A lone arginine stands out from a run of glutamates and an aspartate, where a β-strand gives way to a loop in the TusA family sulfurtransferase of Halocatena marina. This protein is the target, and the binder is an antibody Fv.

Target sequence: MTTHKTAEVLDTTGQNCPMPVVKTKQTIDQLEEGAILEVLATDPGSMSDLAGWAAATSDVELIEQDERSEIFTHYVRKTDS

Starting Fv: VH: QVQLVQSGAEVKKPGSSVKVSCKASGGSISRLLISWVRQAPGQGLEWMGWIMLNKGQTNYAQKFQGRVIITADESSNTAYMELNSLKSEDTAVYYCAKAAVTWSANRDEILSFYLDIWGQGTMVTVSS VL: DIVLTQTPLSLPVSLGDQASISCRSSQSLVDSNGYTFLHWYLQKPGQSPKLLIYKVSNRDSGVPDRFSGSGSGTDFTLKISRVEAEDLGVYFCSQTTKSGTSTFGAGTKLELK

Modelled complex:
């Protein structure tokens, strides 16, 4: 695999904390183990919020975070629960 | 949208230094990763280094380590590239560019970047 | 340093042709997390370079879908399905692996026959 292959794109642009985390949790709970969720956000607080949430959550892994202008993209993998 | 406007062309003698400016608008220089790339006449692109002011970080290509100093000034919203001990082979167009950044999961490490907005370029000619 | 070798260095075409540009890396561009940071830039005559494709296959905003990027490991390809006059210029591949550094290929000039 040479790039991220995402199972789904979740658009949370325009939404402020904590909504990117809340929606990410809701969406990834519905995905199969190994799936990668691409989360789009415009709130810069999403960078630390998703990192903190993923670090505290045993069945997810934050793979990387892209920052381009005012768009933040978070790649979250569903792992074993 | 971010725009980058660079200082004008310069003619320099071998052994001297040049400092090229890159003024940002539409965004704060302190939040941007600004990279410098040069292009000798008729040649390809050569990455020189980058700065990210709000992280207090710089990174230089090994070829330019010790000769290049990249800085930024938040109050003027301007990044600078200084190249010392100029030689004729340093004759080139020097570009600044803003990056899109890929961060590691813990956000203390830049994993990768790509250059999405470029300045107009600054011709630096080194001749005796 | 990671060396990127582009072929061909010059690609003469007629408008409407399909074009294919190769970029080969001296080392695998897949990092320890499985990511590949290979990008393509287009420099039109007299202009600054502009981002075309990032992370192998993602078109930048406003880039027509006739452009596609593909590849893995050490071998990458940029294809243009139908060349238009606005596509002429020099194409550079670039890598930015996990070290936070970058190198460029030597460029491929797409020009009219």

All structures here are computed, and every verdict on binding comes from a prediction, not a measurement. Numbering is sequential along each chain; binder residues are marked VH or VL, and unmarked residues belong to the target. Each candidate is compared with the template, the best design so far. The first template is the starting Fv, which the prediction cannot place reliably on the target.

The first candidate carries VH Asp116→Glu, in CDR-H3, where the aspartate has no contacts we can trust. The predicted effect is positive, and this becomes the template. The glutamate lies against Arg68 and hydrogen-bonds to both the side chain and the backbone of Ser69. The charge is unchanged, so the gain probably comes from the extra methylene, which lets the carboxylate reach the target's loop.

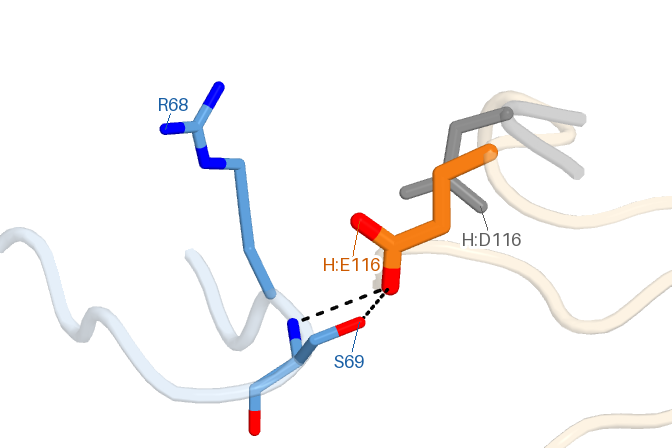
VH Asp116→Glu beside Arg68 and Ser69, with the old side chain in gray, the new one in orange and the target's residues in blue. Throughout, dashed lines are the polar contacts of just the one model drawn; a bond that most other predictions lack is treated as absent in the text.

Next comes VH Ala100→Glu / VL Tyr35→Phe. The alanine, in CDR-H3, rests against Arg68, and the tyrosine, in CDR-L1, against Glu64 and Tyr75. This candidate is predicted to bind far worse and is dropped. It no longer docks in any dependable way. A larger, charged side chain may not fit in the alanine's place, or the tyrosine's hydroxyl may be missed, but the two replacements cannot be judged separately.

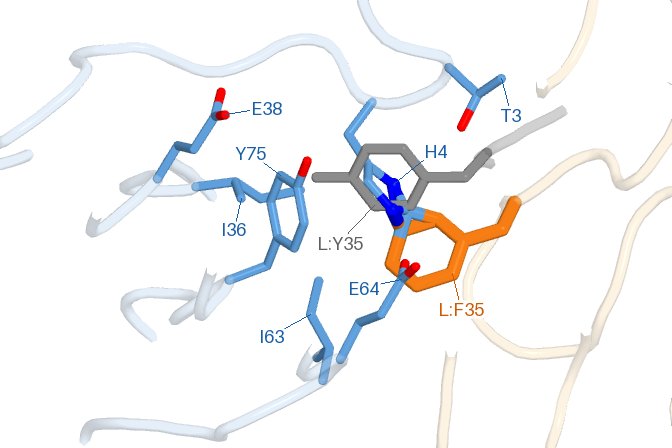
VL Tyr35→Phe, with target residues including His4, Glu64 and Tyr75.

VH Trp103→Arg replaces a CDR-H3 residue that leans on Met47, hydrogen-bonds to Glu67 and pairs its backbone with that of Gln65. The candidate scores below the template, which stays. Again no reliable pose emerges. Arginine might seem a natural partner for an acidic strand, but the methionine, on a nearby helix, likely makes a better neighbor for an uncharged ring.

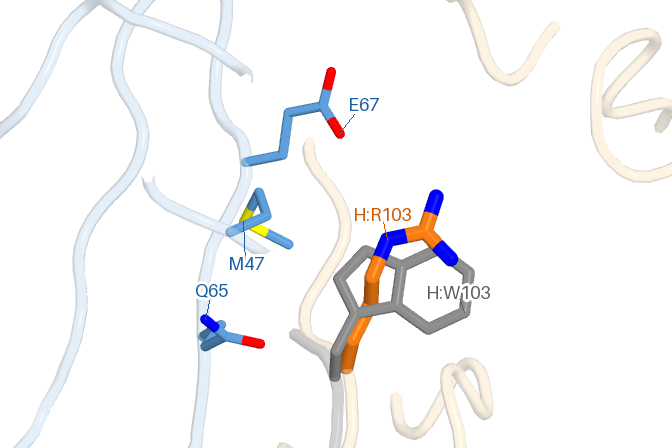
VH Trp103→Arg with Met47, Gln65 and Glu67.

VL Tyr54→Leu alters a framework residue that lies against Arg68 and hydrogen-bonds to it. The predicted effect is strongly negative, and the tyrosine is kept. With leucine, the placement of the Fv becomes uncertain. A flat, polar ring can both stack with a guanidinium group and accept a hydrogen bond from it, and a branched aliphatic side chain is presumably a poor substitute.

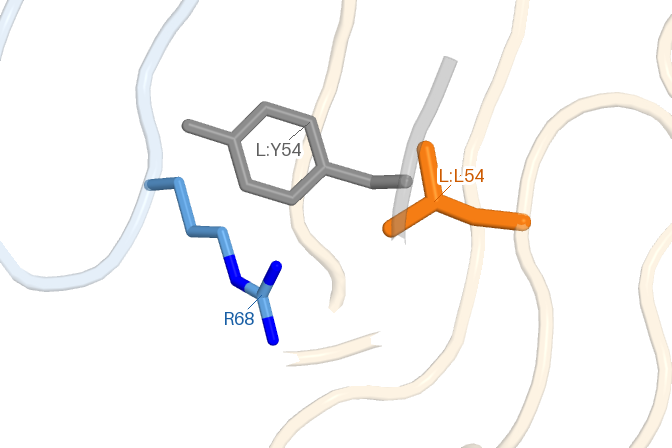
VL Tyr54→Leu next to Arg68.

Back in CDR-H3, VH Tyr114→Asp changes another tyrosine in contact with Arg68. The candidate is predicted to bind far better and takes over as the template. The aspartate forms a salt bridge with Arg68, and the pose shifts. VH Lys98 now pairs with Glu67, VH Arg31 meets Pro44 and VH Val2 meets Glu70, while VL Asp31 escapes the like charge of Glu64. VH Thr102 loses its contact with Asp66, and VH Trp103 its hydrogen bond to Glu67. The new charge pair is the likely anchor, though the rearrangement may supply part of the gain.

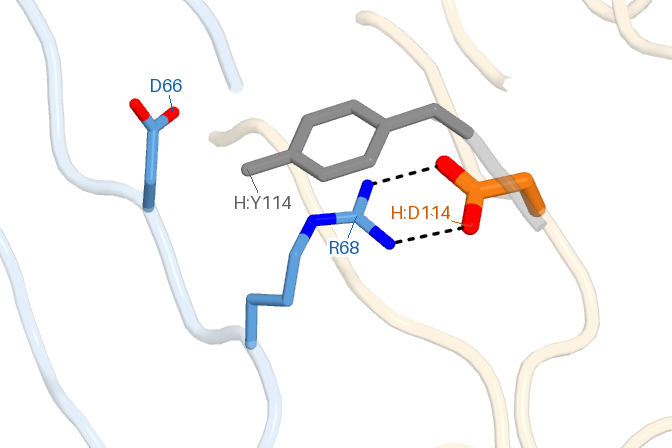
VH Tyr114→Asp with Asp66 and Arg68.

VL Tyr54→His returns to the framework tyrosine, which in this pose still rests on Arg68. The replacement is predicted to be harmless, with no real gain, so the template is unchanged. Histidine keeps the contact and hydrogen-bonds to the arginine, while VH Trp103 loses its packing against Gln65. Taken with the leucine, tested in the earlier pose, this suggests that the position wants a polar aromatic ring.

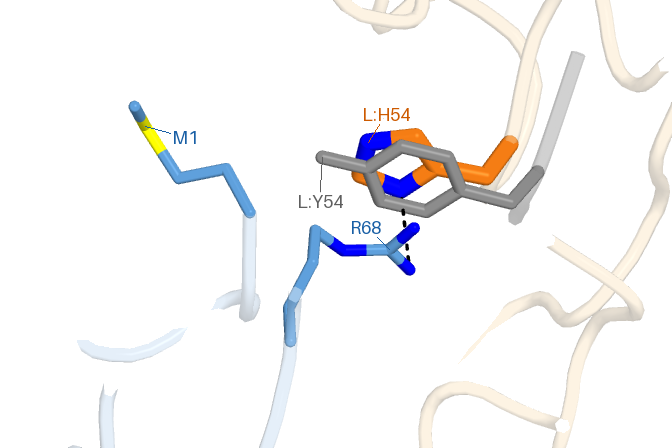
VL Tyr54→His with Met1 and Arg68.

In VH Gly26→Tyr / VH Ala105→Phe, the CDR-H1 glycine only grazes Glu70, and the CDR-H3 alanine sits against Leu62. The pair is predicted to be harmful and is set aside. The tyrosine finds no lasting partner. The phenylalanine touches Ala51 as well as Leu62, and VH Trp103 returns to Met47, but the VH Val2 contact with Glu70 and a hydrogen bond from VH Asn106 to Glu61 both go. Added bulk may disturb either loop, and we cannot tell which replacement is responsible.

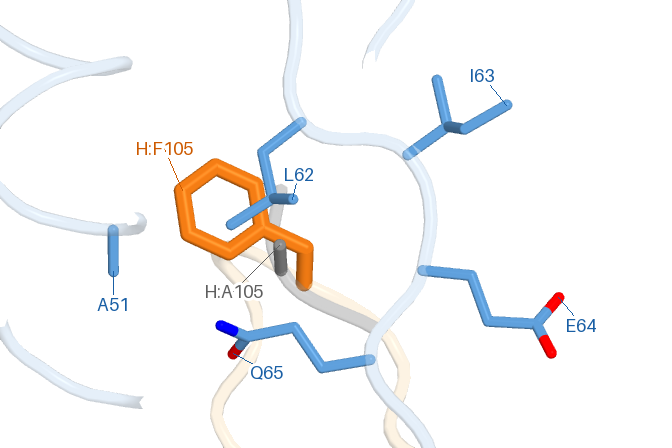
VH Ala105→Phe with Ala51 and the strand from Leu62 to Gln65.

Another pair is VH Trp103→Phe / VH Arg107→Gln. The tryptophan meets Gln65 through packing and a backbone hydrogen bond, while the arginine, also in CDR-H3, has no consistent partner. This candidate scores above the template, and both replacements go forward. Phenylalanine preserves the hold on Gln65 and also reaches Met47; glutamine stays unengaged. The VH Val2 and VH Asn106 contacts are lost here too, so neither appears essential. The smaller ring may fit better against the methionine, but the credit belongs to the pair.

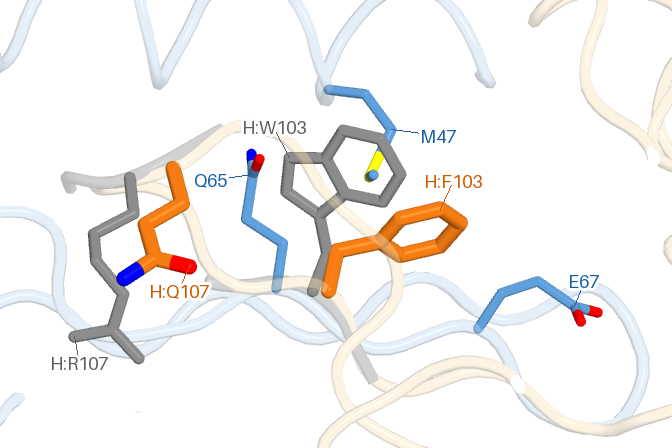
VH Trp103→Phe / VH Arg107→Gln with Met47, Gln65 and Glu67.

VH Ala105→Gly removes the methyl group from the residue resting on Leu62. The replacement is predicted to be helpful and joins the template. Glycine makes a backbone hydrogen bond with Ile63, VH Asn106 recovers its bond to Glu61, and VH Glu116 settles against Arg68. Without a side chain, the loop can probably draw closer to the strand and extend its backbone pairing, which would also fit the poor showing of the candidate with phenylalanine here.

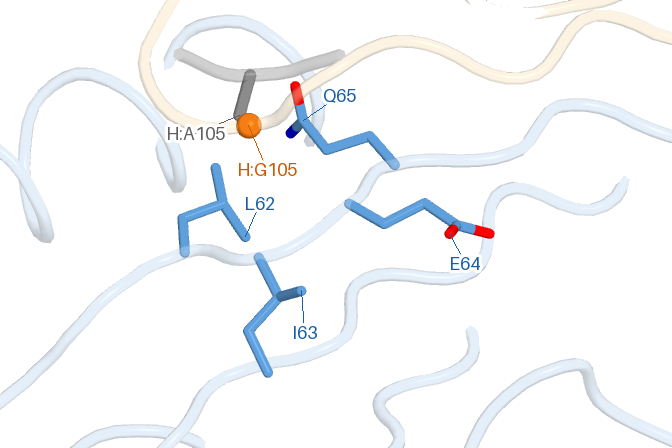
VH Ala105→Gly alongside Leu62, Ile63, Glu64 and Gln65.

VH Ala99→Gly makes the same change near the base of CDR-H3, where the alanine just brushes Glu67. The candidate scores far below the template and is discarded. Glycine has no persistent contact, the salt bridge from VH Lys98 to Glu67 breaks, and VH Glu116 moves off both Arg68 and the like-charged Glu67. The alanine's own faint contact hardly explains so large a drop. More plausibly it steadies the base of the loop and so positions other residues.

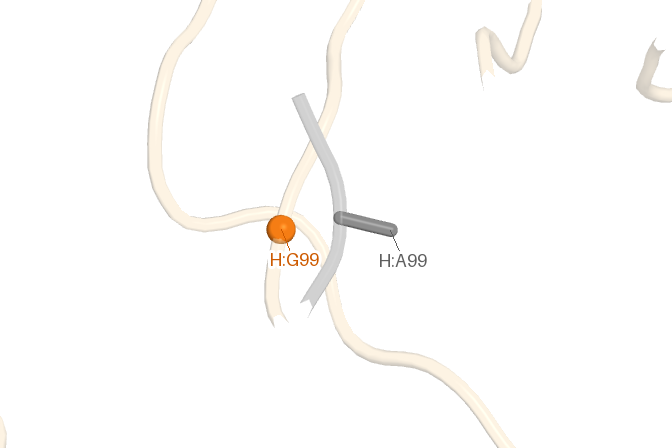
VH Ala99→Gly, with no target residue near enough to be drawn.

VH Glu116→Asp shortens the side chain that lies on Arg68 and bonds to Ser69, at the price of sitting near the negative charge of Glu67. The predicted effect is negative, so glutamate remains. Aspartate only skims Arg68 and Ser69, and the links from VH Lys98 to Glu67 and from VH Asn106 to Glu61 disappear. In this template too, reach seems to matter, apparently enough to outweigh some repulsion.

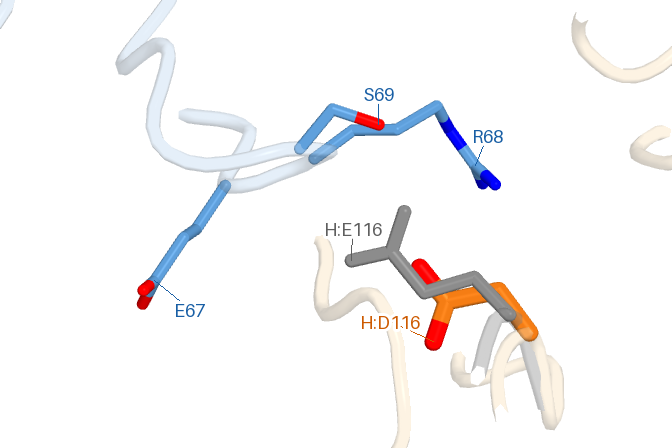
VH Glu116→Asp with Glu67, Arg68 and Ser69.

VH Ala100→His enlarges the small residue tucked against Arg68. This candidate is predicted to bind much worse and is not kept. Its local contacts look attractive: histidine lies along Asp66, Glu67 and Arg68, hydrogen-bonding to each (Glu67 through the backbone), and VL Asp60 gains a salt bridge to Arg68. Yet VH Arg31 leaves Pro44, VH Asn106 leaves Glu61 and VH Glu116 leaves Arg68. The ring may wedge the rest of the interface out of place. A need for a small residue would also fit the earlier candidate with glutamate here.

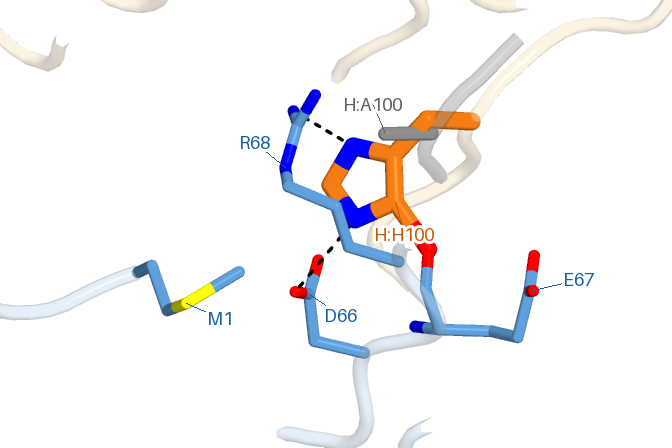
VH Ala100→His with Met1, Asp66, Glu67 and Arg68.

VH Asp114→Gly removes the side chain that forms a salt bridge with Arg68. It is predicted to be very harmful, and the template stands. Glycine makes no stable contact, and although VH Gln107 picks up a hydrogen bond to Gln65, VH Asn106 loses Glu61. The earlier gain at this position therefore seems to involve more than clearing away a bulky tyrosine.

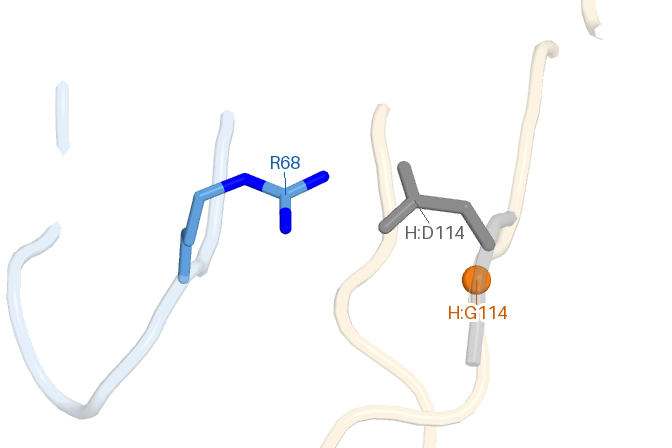
VH Asp114→Gly near Arg68.

VH Asp114→Tyr exchanges the same salt-bridging aspartate for the original residue. The candidate scores far below the template and is dropped. Tyrosine lies against Arg68, and VH Gln107 engages Gln65 and the backbone of Met47. However, VH Lys98 and VH Glu116 both part from Glu67, and VH Asn106 from Glu61. Aromatic contact does not appear to replace the charge.

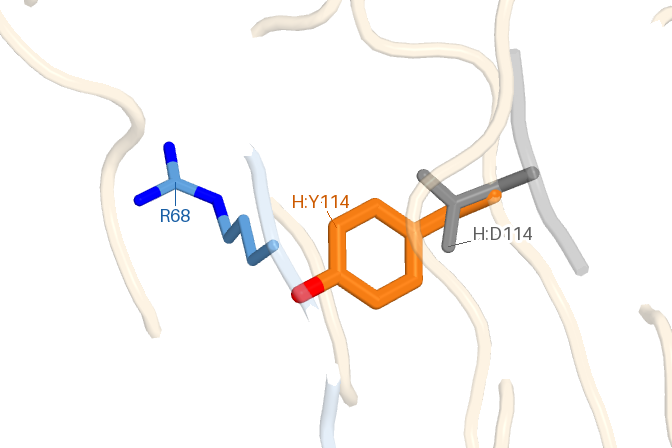
VH Asp114→Tyr near Arg68.

VH Asp114→Ile puts a branched hydrophobic residue in place of Arg68's acidic partner. The predicted effect is strongly negative, and aspartate is retained. Isoleucine scarcely reaches the arginine. VH Gln107 gains contacts with Met47, Ala51 and Gln65, but VL Lys55 loses its salt bridge to Asp66, VH Glu116 slips off Arg68, and VH Asn106 releases Glu61. Glycine, tyrosine and isoleucine differ widely in shape, so the missing carboxylate is the simplest explanation for all three.

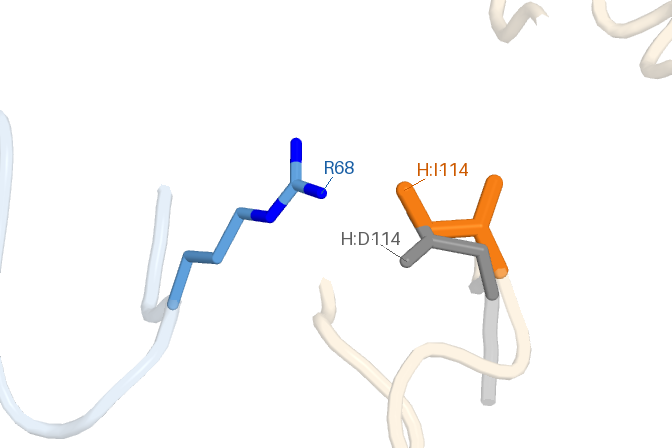
VH Asp114→Ile near Arg68.

The best design overall carries VH Trp103→Phe / VH Ala105→Gly / VH Arg107→Gln / VH Tyr114→Asp / VH Asp116→Glu, with VL unchanged. It is predicted to bind far better than the starting Fv, and its interface is modelled with confidence.

Final Fv: VH: QVQLVQSGAEVKKPGSSVKVSCKASGGSISRLLISWVRQAPGQGLEWMGWIMLNKGQTNYAQKFQGRVIITADESSNTAYMELNSLKSEDTAVYYCAKAAVTFSGNQDEILSFDLEIWGQGTMVTVSS VL: DIVLTQTPLSLPVSLGDQASISCRSSQSLVDSNGYTFLHWYLQKPGQSPKLLIYKVSNRDSGVPDRFSGSGSGTDFTLKISRVEAEDLGVYFCSQTTKSGTSTFGAGTKLELK

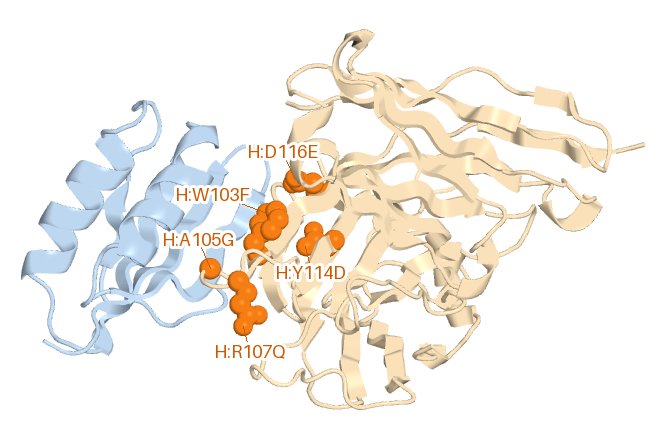
The whole final complex, with the target in pale blue, the binder in pale orange and the side chains that differ from the start as orange spheres.

The predictions favor a binder built around Arg68: an aspartate at VH 114 to pair with it, a polar aromatic ring at VL 54, a small alanine at VH 100, and a glutamate at VH 116 long enough to reach Ser69. They also favor a CDR-H3 that runs along the target's strand, with VH Val101, VH Phe103 and VH Gly105 bonding backbone to backbone with Glu67, Gln65 and Ile63. An uncharged ring at VH 103 suits Met47, while VH Lys98 and VL Lys55 complement Glu67 and Asp66. They weigh against a neutral residue at VH 114, a shorter acid at VH 116, arginine at VH 103, leucine at VL 54, glycine at VH 99, and bulk at VH 100 or, less certainly, VH 105, even when that bulk brings new contacts.